Client: My target is an HTH GntR-type domain-containing protein from Acidobacteriota, with this sequence: MTQPPRIQIDLGSATPVNRQIVDQLRTRLVEGTLAPGAVLPSVRRLAVDLGVHFNTVADAYRTLANEGWLDVAQGRSVRVVERAVPAAGPEARDLFRQRLRQLVAEARAAGMSPAILSRELAALAERMKS

The starting design is an 84-residue minibinder: SLSPEEEARQRRAAEEFEFKLEEALINYIFAKPPEGMSEAEKRFLQSTAEEYEERLAKGELPPELARRYAELLEAIKRYLAASQ

Computed backbone of the complex, before any changes:
């Protein structure tokens, strides 16, 4: 059994609990103390250990899986992805999101139709899948 | 019922938007070490580099946009090389 990562929840913090979990787990992933292939506690087990709601842990794990850190396959243990190399950090994602919003706003202000905007975004997304 | 001049303007605007979208995604990929590149990201960068080489070779891009394409192309090549 893999030891649960040490996480300290601050209920007095302005930071939402799910964000606190994400940030502390990501630190361990970046440092390498949660190594590729490591097994994490189930959502239920970690929620009990931390004294938080099941959905809070589930949301945190989903966030890390979306960032490419965790494999959360249904019916299996949650694991660190074997590839060892992370997705870009939260700051890079926030900057990317902000840039996309700016580009869409600029295109709309310049008169680009919603249909063209939707088509261009879909084309880019399709290229990432292939 | 757009005039030919307006259609050309709209086409150029769409091309510039496409480039800026690609640039934003490429910079996001660059935010992590090259070792962190997924297979999908690698394929995207490789295909994008090929497309940029073709567009630059055609010589149909406005000069300022061509410069930006060339700069981003060189960055893509360096990032891919560093992953080897």
């Amino acid at each position: 059994m893999t030891q649960p990562p040490r996480i300290q929840i601050d209920l007095g913090s302005a930071t939402p609990v799910n964000r606190q979990i994400v940030d502390q787990l990501r630190t361990r992933l970046v440092e390498g103390t949660l190594a590729p292939g490591a097994v994490l506690p189930s959502v239920r087990r970690l929620a009990v250990d931390l004294g938080v709601h099941f959905n809070t842990v589930a949301d945190a794990y989903r966030t890390l899986a979306n960032e490419g850190w965790l494999d959360v396959a249904q019916g299996r243990s949650v694991r660190v992805v074997e590839r060892a190399v992370p997705a870009a950090g939260p700051e890079a994602r926030d900057l990317f999101r902000q840039r996309l919003r700016q580009l869409v706003a600029e295109a709309r202000a310049a008169g680009m139709s919603p249909a063209i905007l939707s088509r261009e975004l879909a084309a880019l997304a399709e290229r990432m899948k292939s | 019922s757009l005039s030919p001049e307006e259609e050309a303007r709209q086409r150029r605007a769409a091309e510039e938007f496409e480039f800026k979208l690609e640039e934003a995604l490429i910079n996001y990929i660059f935010a992590k070490p090259p070792e962190g590149m997924s297979e999908a990201e690698k394929r995207f960068l490789q295909s994008t580099a090929e497309e940029y080489e073709e567009r630059l070779a055609k010589g149909e891009l406005p000069p300022e946009l061509a410069r930006r394409y060339a700069e981003l192309l060189e960055a893509i090549k360096r990032y891919l090389a560093a992953s080897q």

Where does it sit?

Consultant: On a mostly helical site, where the target's Phe96, Leu103, Met112, Leu124 and Met128 offer a nonpolar surface alongside charged Glu120 and Arg127. The binder's first two helices make most of the contact. All structures here are computed, and so is every verdict on whether a mutation helps, hurts or preserves binding.

Client: What happens with the binder's leucine 25 to tyrosine?

Consultant: Predicted binding is greatly reduced. Leu25, in the first helix, lies against the target's Phe96, Leu124 and Met128. The tyrosine variant cannot be placed reliably, so its contacts offer no explanation. The starting design remains the running best.

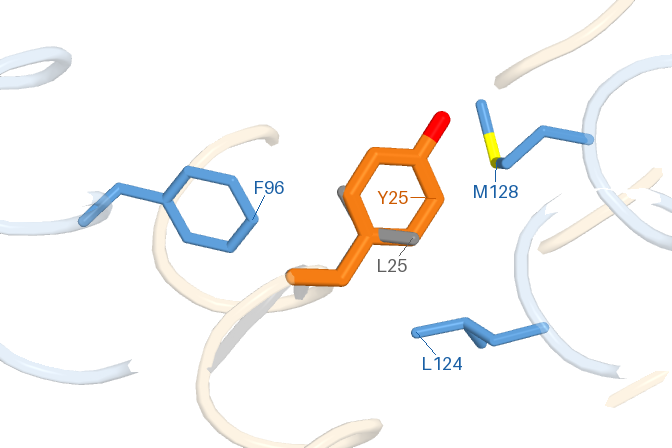
Leucine 25 to tyrosine, overlaid on the earlier pose, with the old side chain gray, the new one orange and the target's Phe96, Leu124 and Met128 blue. Here and below, any dashes link polar atoms that lie close in one sampled model; a bond that most other predictions lack is treated as absent in the text.

Client: And glutamate 18 to arginine, with serine 47 to glutamate?

Consultant: Predicted affinity rises sharply. In the first helix, Glu18 sits uncomfortably near the target's equally negative Glu120, whereas arginine forms a salt bridge with it. In the second, Ser47 only grazes the target's Arg127, while glutamate pairs with its charge. Complementary charges probably explain the gain, though neither mutation can be credited alone. Both enter the running best.

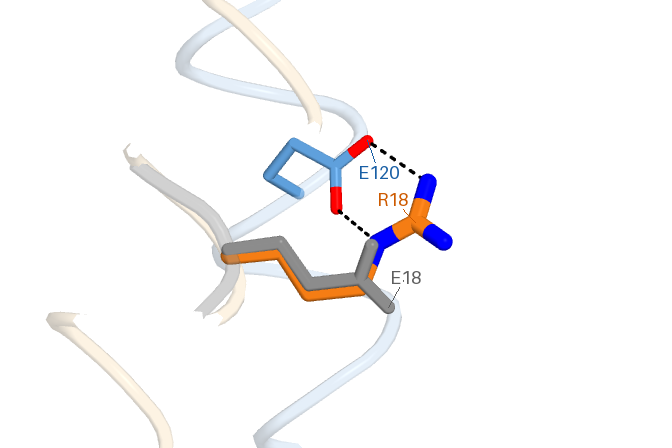
Glutamate 18 to arginine beside the target's Glu120, with the old binder overlaid on the new pose.

Client: What about glutamate 51 to arginine?

Consultant: Predicted binding is essentially unchanged. Glu51, in the second helix, just brushes the target's Arg127. Arginine puts a like charge nearby, apparently too peripheral to matter. The running best keeps glutamate.

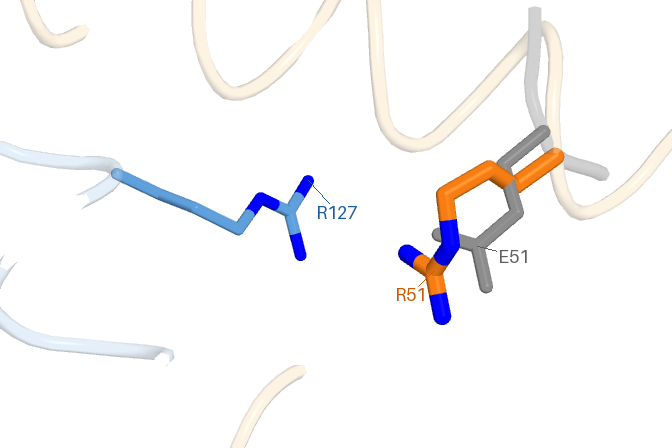
Glutamate 51 to arginine near the target's Arg127.

Client: Alanine 13 to lysine?

Consultant: It scores level with the running best and is not kept. Ala13, in the first helix, hardly reaches the target's Met112. Lysine rests against it and hydrogen-bonds to the target's Ala110 backbone. Elsewhere the binder's Gln10 gains backbone hydrogen bonds while its Arg78 loses one, so gains and losses may cancel.

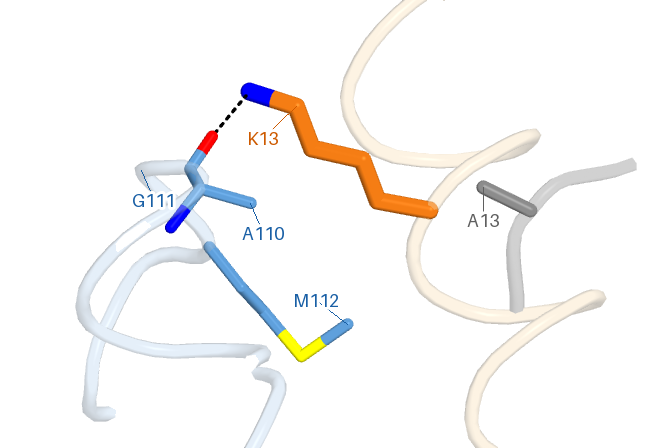
Alanine 13 to lysine with the target's Ala110, Gly111 and Met112.

Client: How does leucine 25 to isoleucine fare?

Consultant: The modelled interaction gets weaker, so leucine stays. Isoleucine meets the same target residues, Phe96, Leu124 and Met128, but the binder shifts, and its Phe30 and Arg78 lose contact with the target's Val30 and Glu31. Branching close to the backbone may alter how the helix seats.

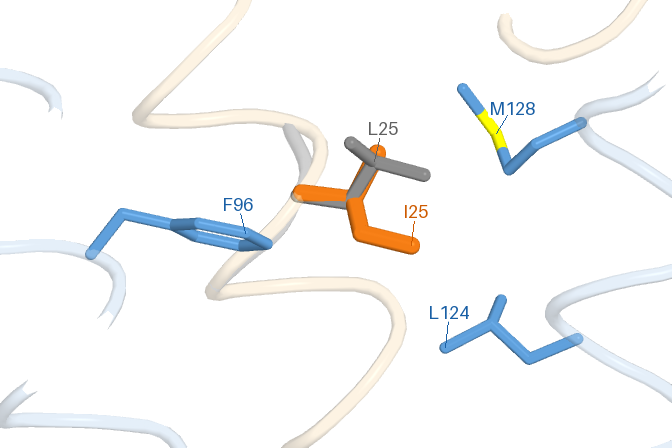
Leucine 25 to isoleucine near the target's Phe96, Leu124 and Met128, with the old binder overlaid on the new pose.

Client: And glutamate 64 to serine?

Consultant: Predicted affinity holds steady. Glu64, in the third helix, only skims the target's Gln8, and serine makes no lasting contact, so little seems at stake. The mutation is not carried forward.

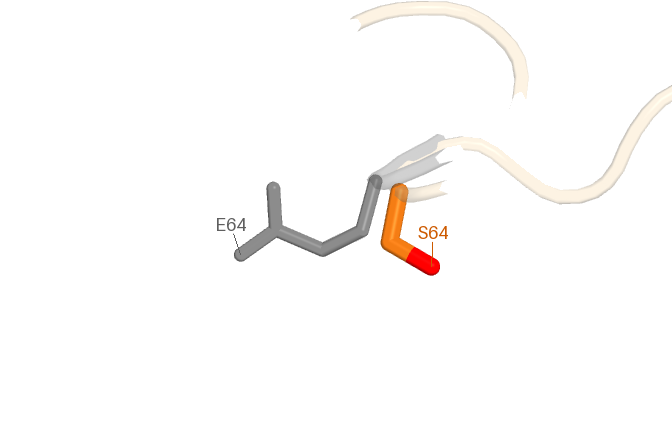
Glutamate 64 to serine, with the old binder overlaid on the new pose and no target residue close enough to draw.

Client: What of phenylalanine 17 to methionine, with glutamate 71 to serine?

Consultant: The pair scores far below the running best and is dropped. Phe17, in the first helix, nestles among the target's Leu103, Val104, Ala107, Met112, Leu117 and Glu120. Slimmer methionine retains only Leu103, Ala107 and Met112. In the third helix, Glu71 gives up a salt bridge with the target's Arg28, and serine hydrogen-bonds to the target's Glu31 instead. An underfilled pocket is a likely cause, but either mutation could contribute.

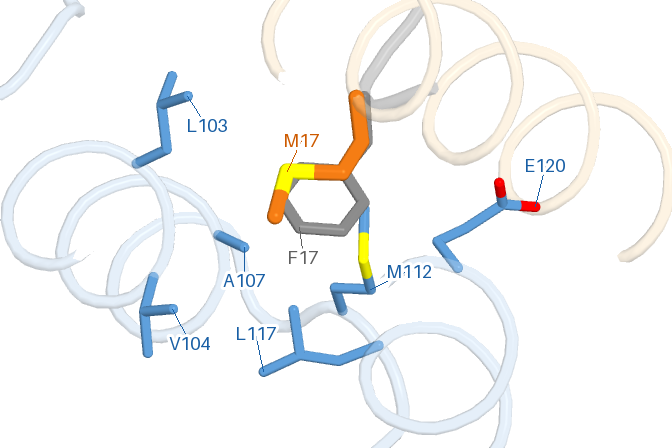
Phenylalanine 17 to methionine among the target's Leu103, Val104, Ala107, Met112, Leu117 and Glu120.

Client: What does leucine 25 to tyrosine do now, with the binder carrying Arg18 and Glu47?

Consultant: Predicted binding is improved, and Tyr25 joins the running best. It keeps leucine's contacts with the target's Phe96 and Met128 but not Leu124, while the binder's Phe44 loses Met128. Those contacts do not explain the gain, although an aromatic ring could suit these neighbours. The same mutation scores far lower on the starting design, so perhaps the added salt bridges steady the binder enough to accommodate it.

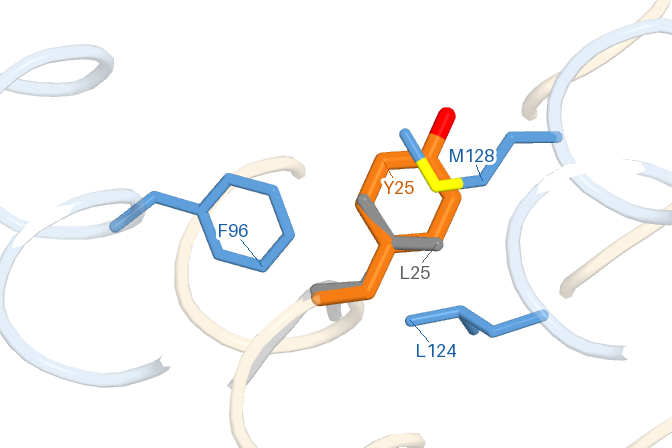
Leucine 25 to tyrosine with the target's Phe96, Leu124 and Met128.

Client: Then tyrosine 25 to histidine?

Consultant: Predicted affinity falls, and tyrosine stays. Histidine also touches the target's Phe96 and Met128, so the partners do not account for the difference. Its smaller, more polar ring may cover this greasy patch less well.

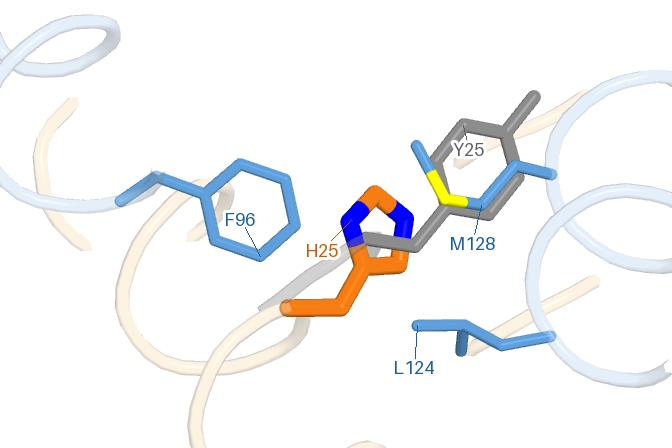
Tyrosine 25 to histidine beside the target's Phe96, Leu124 and Met128.

Client: How about alanine 24 to leucine, with arginine 78 to tyrosine?

Consultant: The modelled interaction weakens, and neither is kept. Ala24, in the first helix, touches the target's Phe96; leucine also reaches Arg99 and Leu100. Arg78 rests on the target's Glu31; tyrosine adds a hydrogen bond to that backbone and contact with Val30. Yet the binder's Phe17 loses the target's Val104, and its Tyr28 loses the target's Arg93. Added bulk may disturb the existing fit.

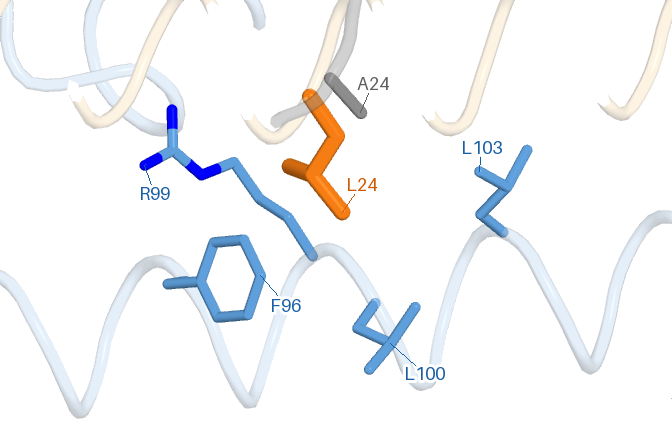
Alanine 24 to leucine near the target's Phe96, Arg99, Leu100 and Leu103.

Client: Tyrosine 25 to alanine, with phenylalanine 44 to tryptophan?

Consultant: Predicted affinity drops steeply, so both are discarded. Alanine touches the target's Phe96, Leu124 and Met128, but offers far less surface than tyrosine. Phe44, in the second helix, lies against the target's Leu124 and Arg127, with a backbone hydrogen bond to the latter. Tryptophan keeps only the packing against Arg127. Both mutations plausibly loosen the fit, and their effects cannot be separated.

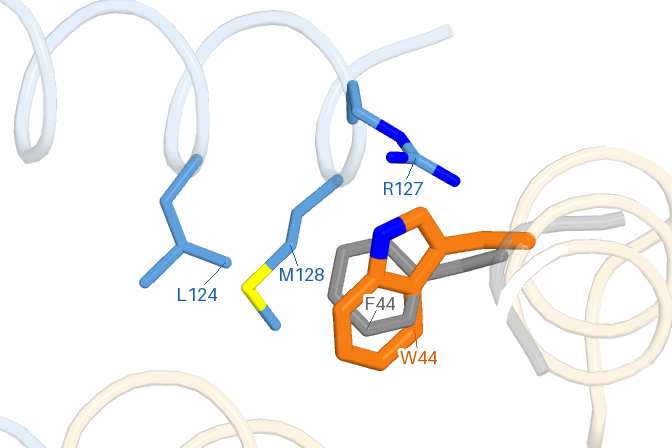
Phenylalanine 44 to tryptophan with the target's Leu124, Arg127 and Met128.

Client: And phenylalanine 17 to tyrosine, with alanine 24 to glutamate?

Consultant: This variant scores far lower and has no dependable placement, so the running best stands. Phe17 occupies the largely nonpolar pocket around the target's Leu103 and Leu117, and Ala24 faces the target's Phe96. Burying a hydroxyl or a charge in such places is usually costly, but that explanation remains an inference.

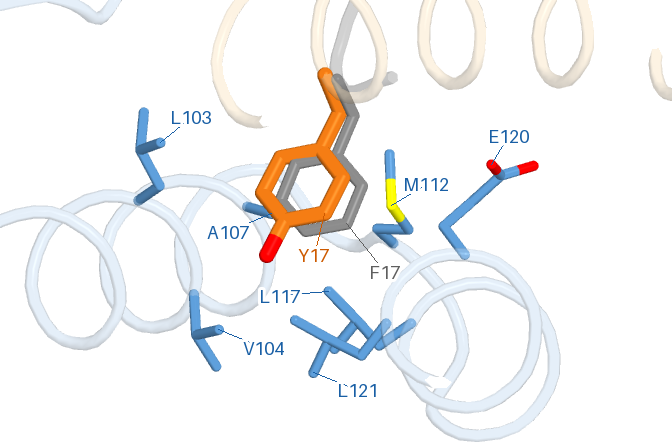
Phenylalanine 17 to tyrosine, overlaid on the earlier pose, amid target residues including Leu103, Met112 and Leu117.

Client: What about arginine 18 to tryptophan?

Consultant: The modelled interaction gets much weaker, and arginine is retained. Tryptophan spreads across the target's Glu120, Ala123, Leu124 and Arg127, but forfeits the salt bridge to Glu120. This lone mutation suggests that matching charge matters more here than covering surface.

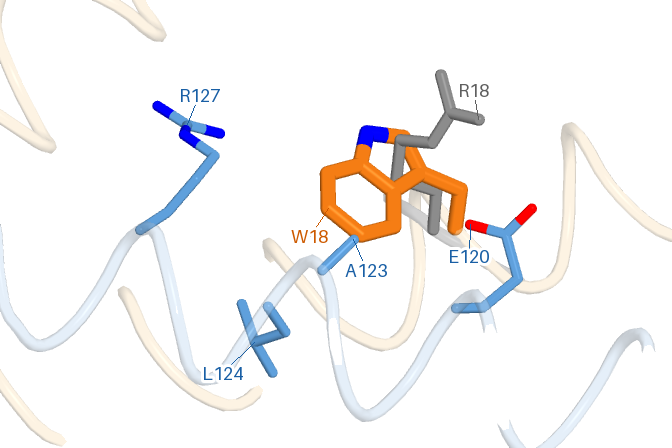
Arginine 18 to tryptophan with the target's Glu120, Ala123, Leu124 and Arg127.

Client: Tyrosine 28 to isoleucine, with lysine 32 to arginine?

Consultant: Predicted binding is reduced, and the pair is set aside. Tyr28, in the first helix, spans the target's Ala92, Arg93 and Phe96, while isoleucine reaches only Phe96. Binder position 32, in a loop, merely skims the target around Pro86 with either side chain. The missing ring is the likelier cause, though this step does not isolate it.

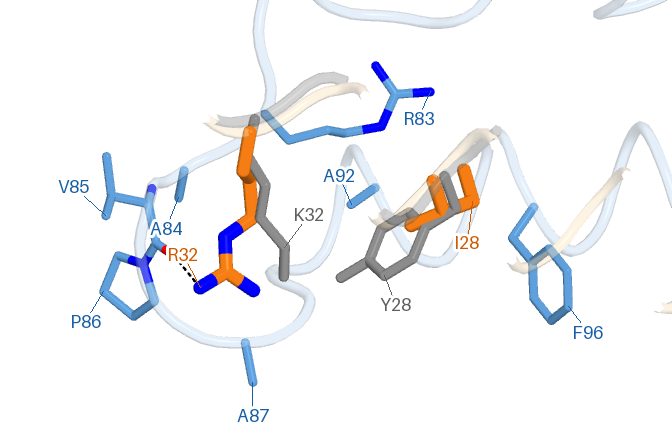
Tyrosine 28 to isoleucine and lysine 32 to arginine near target residues including Pro86, Ala92 and Phe96, with the old binder overlaid on the new pose.

Client: Glutamate 23 to histidine, with alanine 24 to leucine?

Consultant: Together they score below the running best and are not adopted. Neither side chain at position 23 holds a contact with the target. Leucine again extends from the target's Phe96 to Arg99 and Leu100, and again the binder's Phe17 loses the target's Val104. That repetition points to crowding at position 24, although leucine never appears there as a lone mutation.

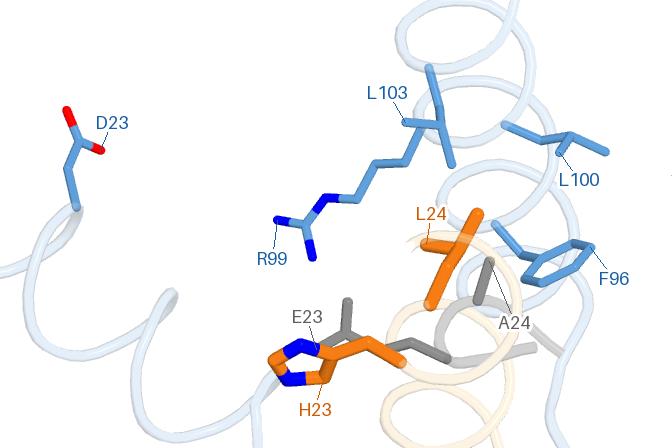
Alanine 24 to leucine and glutamate 23 to histidine with the target's Asp23, Phe96, Arg99, Leu100 and Leu103.

Client: And alanine 31 to glycine, with threonine 48 to lysine?

Consultant: Predicted affinity falls, leaving the running best as it is. Position 31, late in the first helix, only brushes the target near Ala92 either way, though glycine can loosen a helix. Thr48, in the second helix, hydrogen-bonds to the target's Arg127; lysine makes no lasting contact. The binder's Glu22 salt bridge and Phe44 backbone hydrogen bond to Arg127 also vanish, suggesting that the positive charge disrupts this network.

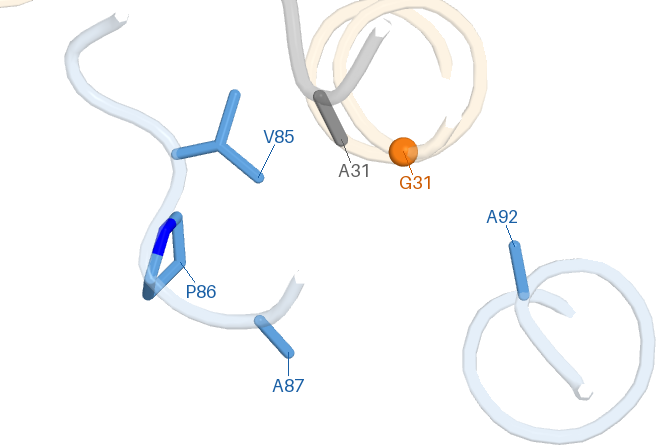
Alanine 31 to glycine near the target's Val85, Pro86, Ala87 and Ala92.

Client: Which design is best overall?

Consultant: The one carrying Arg18, Tyr25 and Glu47. It scores far above the start, and its interface is predicted with confidence: SLSPEEEARQRRAAEEFRFKLEEAYINYIFAKPPEGMSEAEKRFLQETAEEYEERLAKGELPPELARRYAELLEAIKRYLAASQ

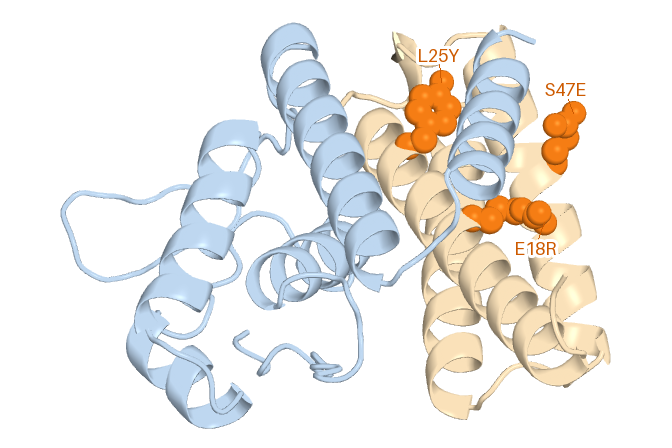
The final complex, with the target pale blue, the binder pale orange and side chains that differ from the start as orange spheres.

Client: So what does this target want from a binder?

Consultant: The predictions favor a close nonpolar fit flanked by complementary charges. On the binder, that means Phe17 in the pocket around the target's Leu103 and Met112, small Ala24 and aromatic Tyr28 against the target's Phe96, and Phe44 on the target's Leu124. Position 25 favors tyrosine against the target's Phe96 and Met128, but only in the design with Arg18 and Glu47.

The target's Glu120 calls for a positive partner at binder position 18. Its Arg127 suits acidic or hydrogen-bonding partners, here Glu22, Glu47 and Thr48.

The predictions argue against trading Arg18 for bulk, or putting isoleucine or histidine at 25. Less certainly, since these mutations come in pairs, they discourage shrinking the aromatics, enlarging 24 or 44, adding polarity at 17 or 24, and placing lysine at 48. Additional contacts alone do not guarantee better predicted binding.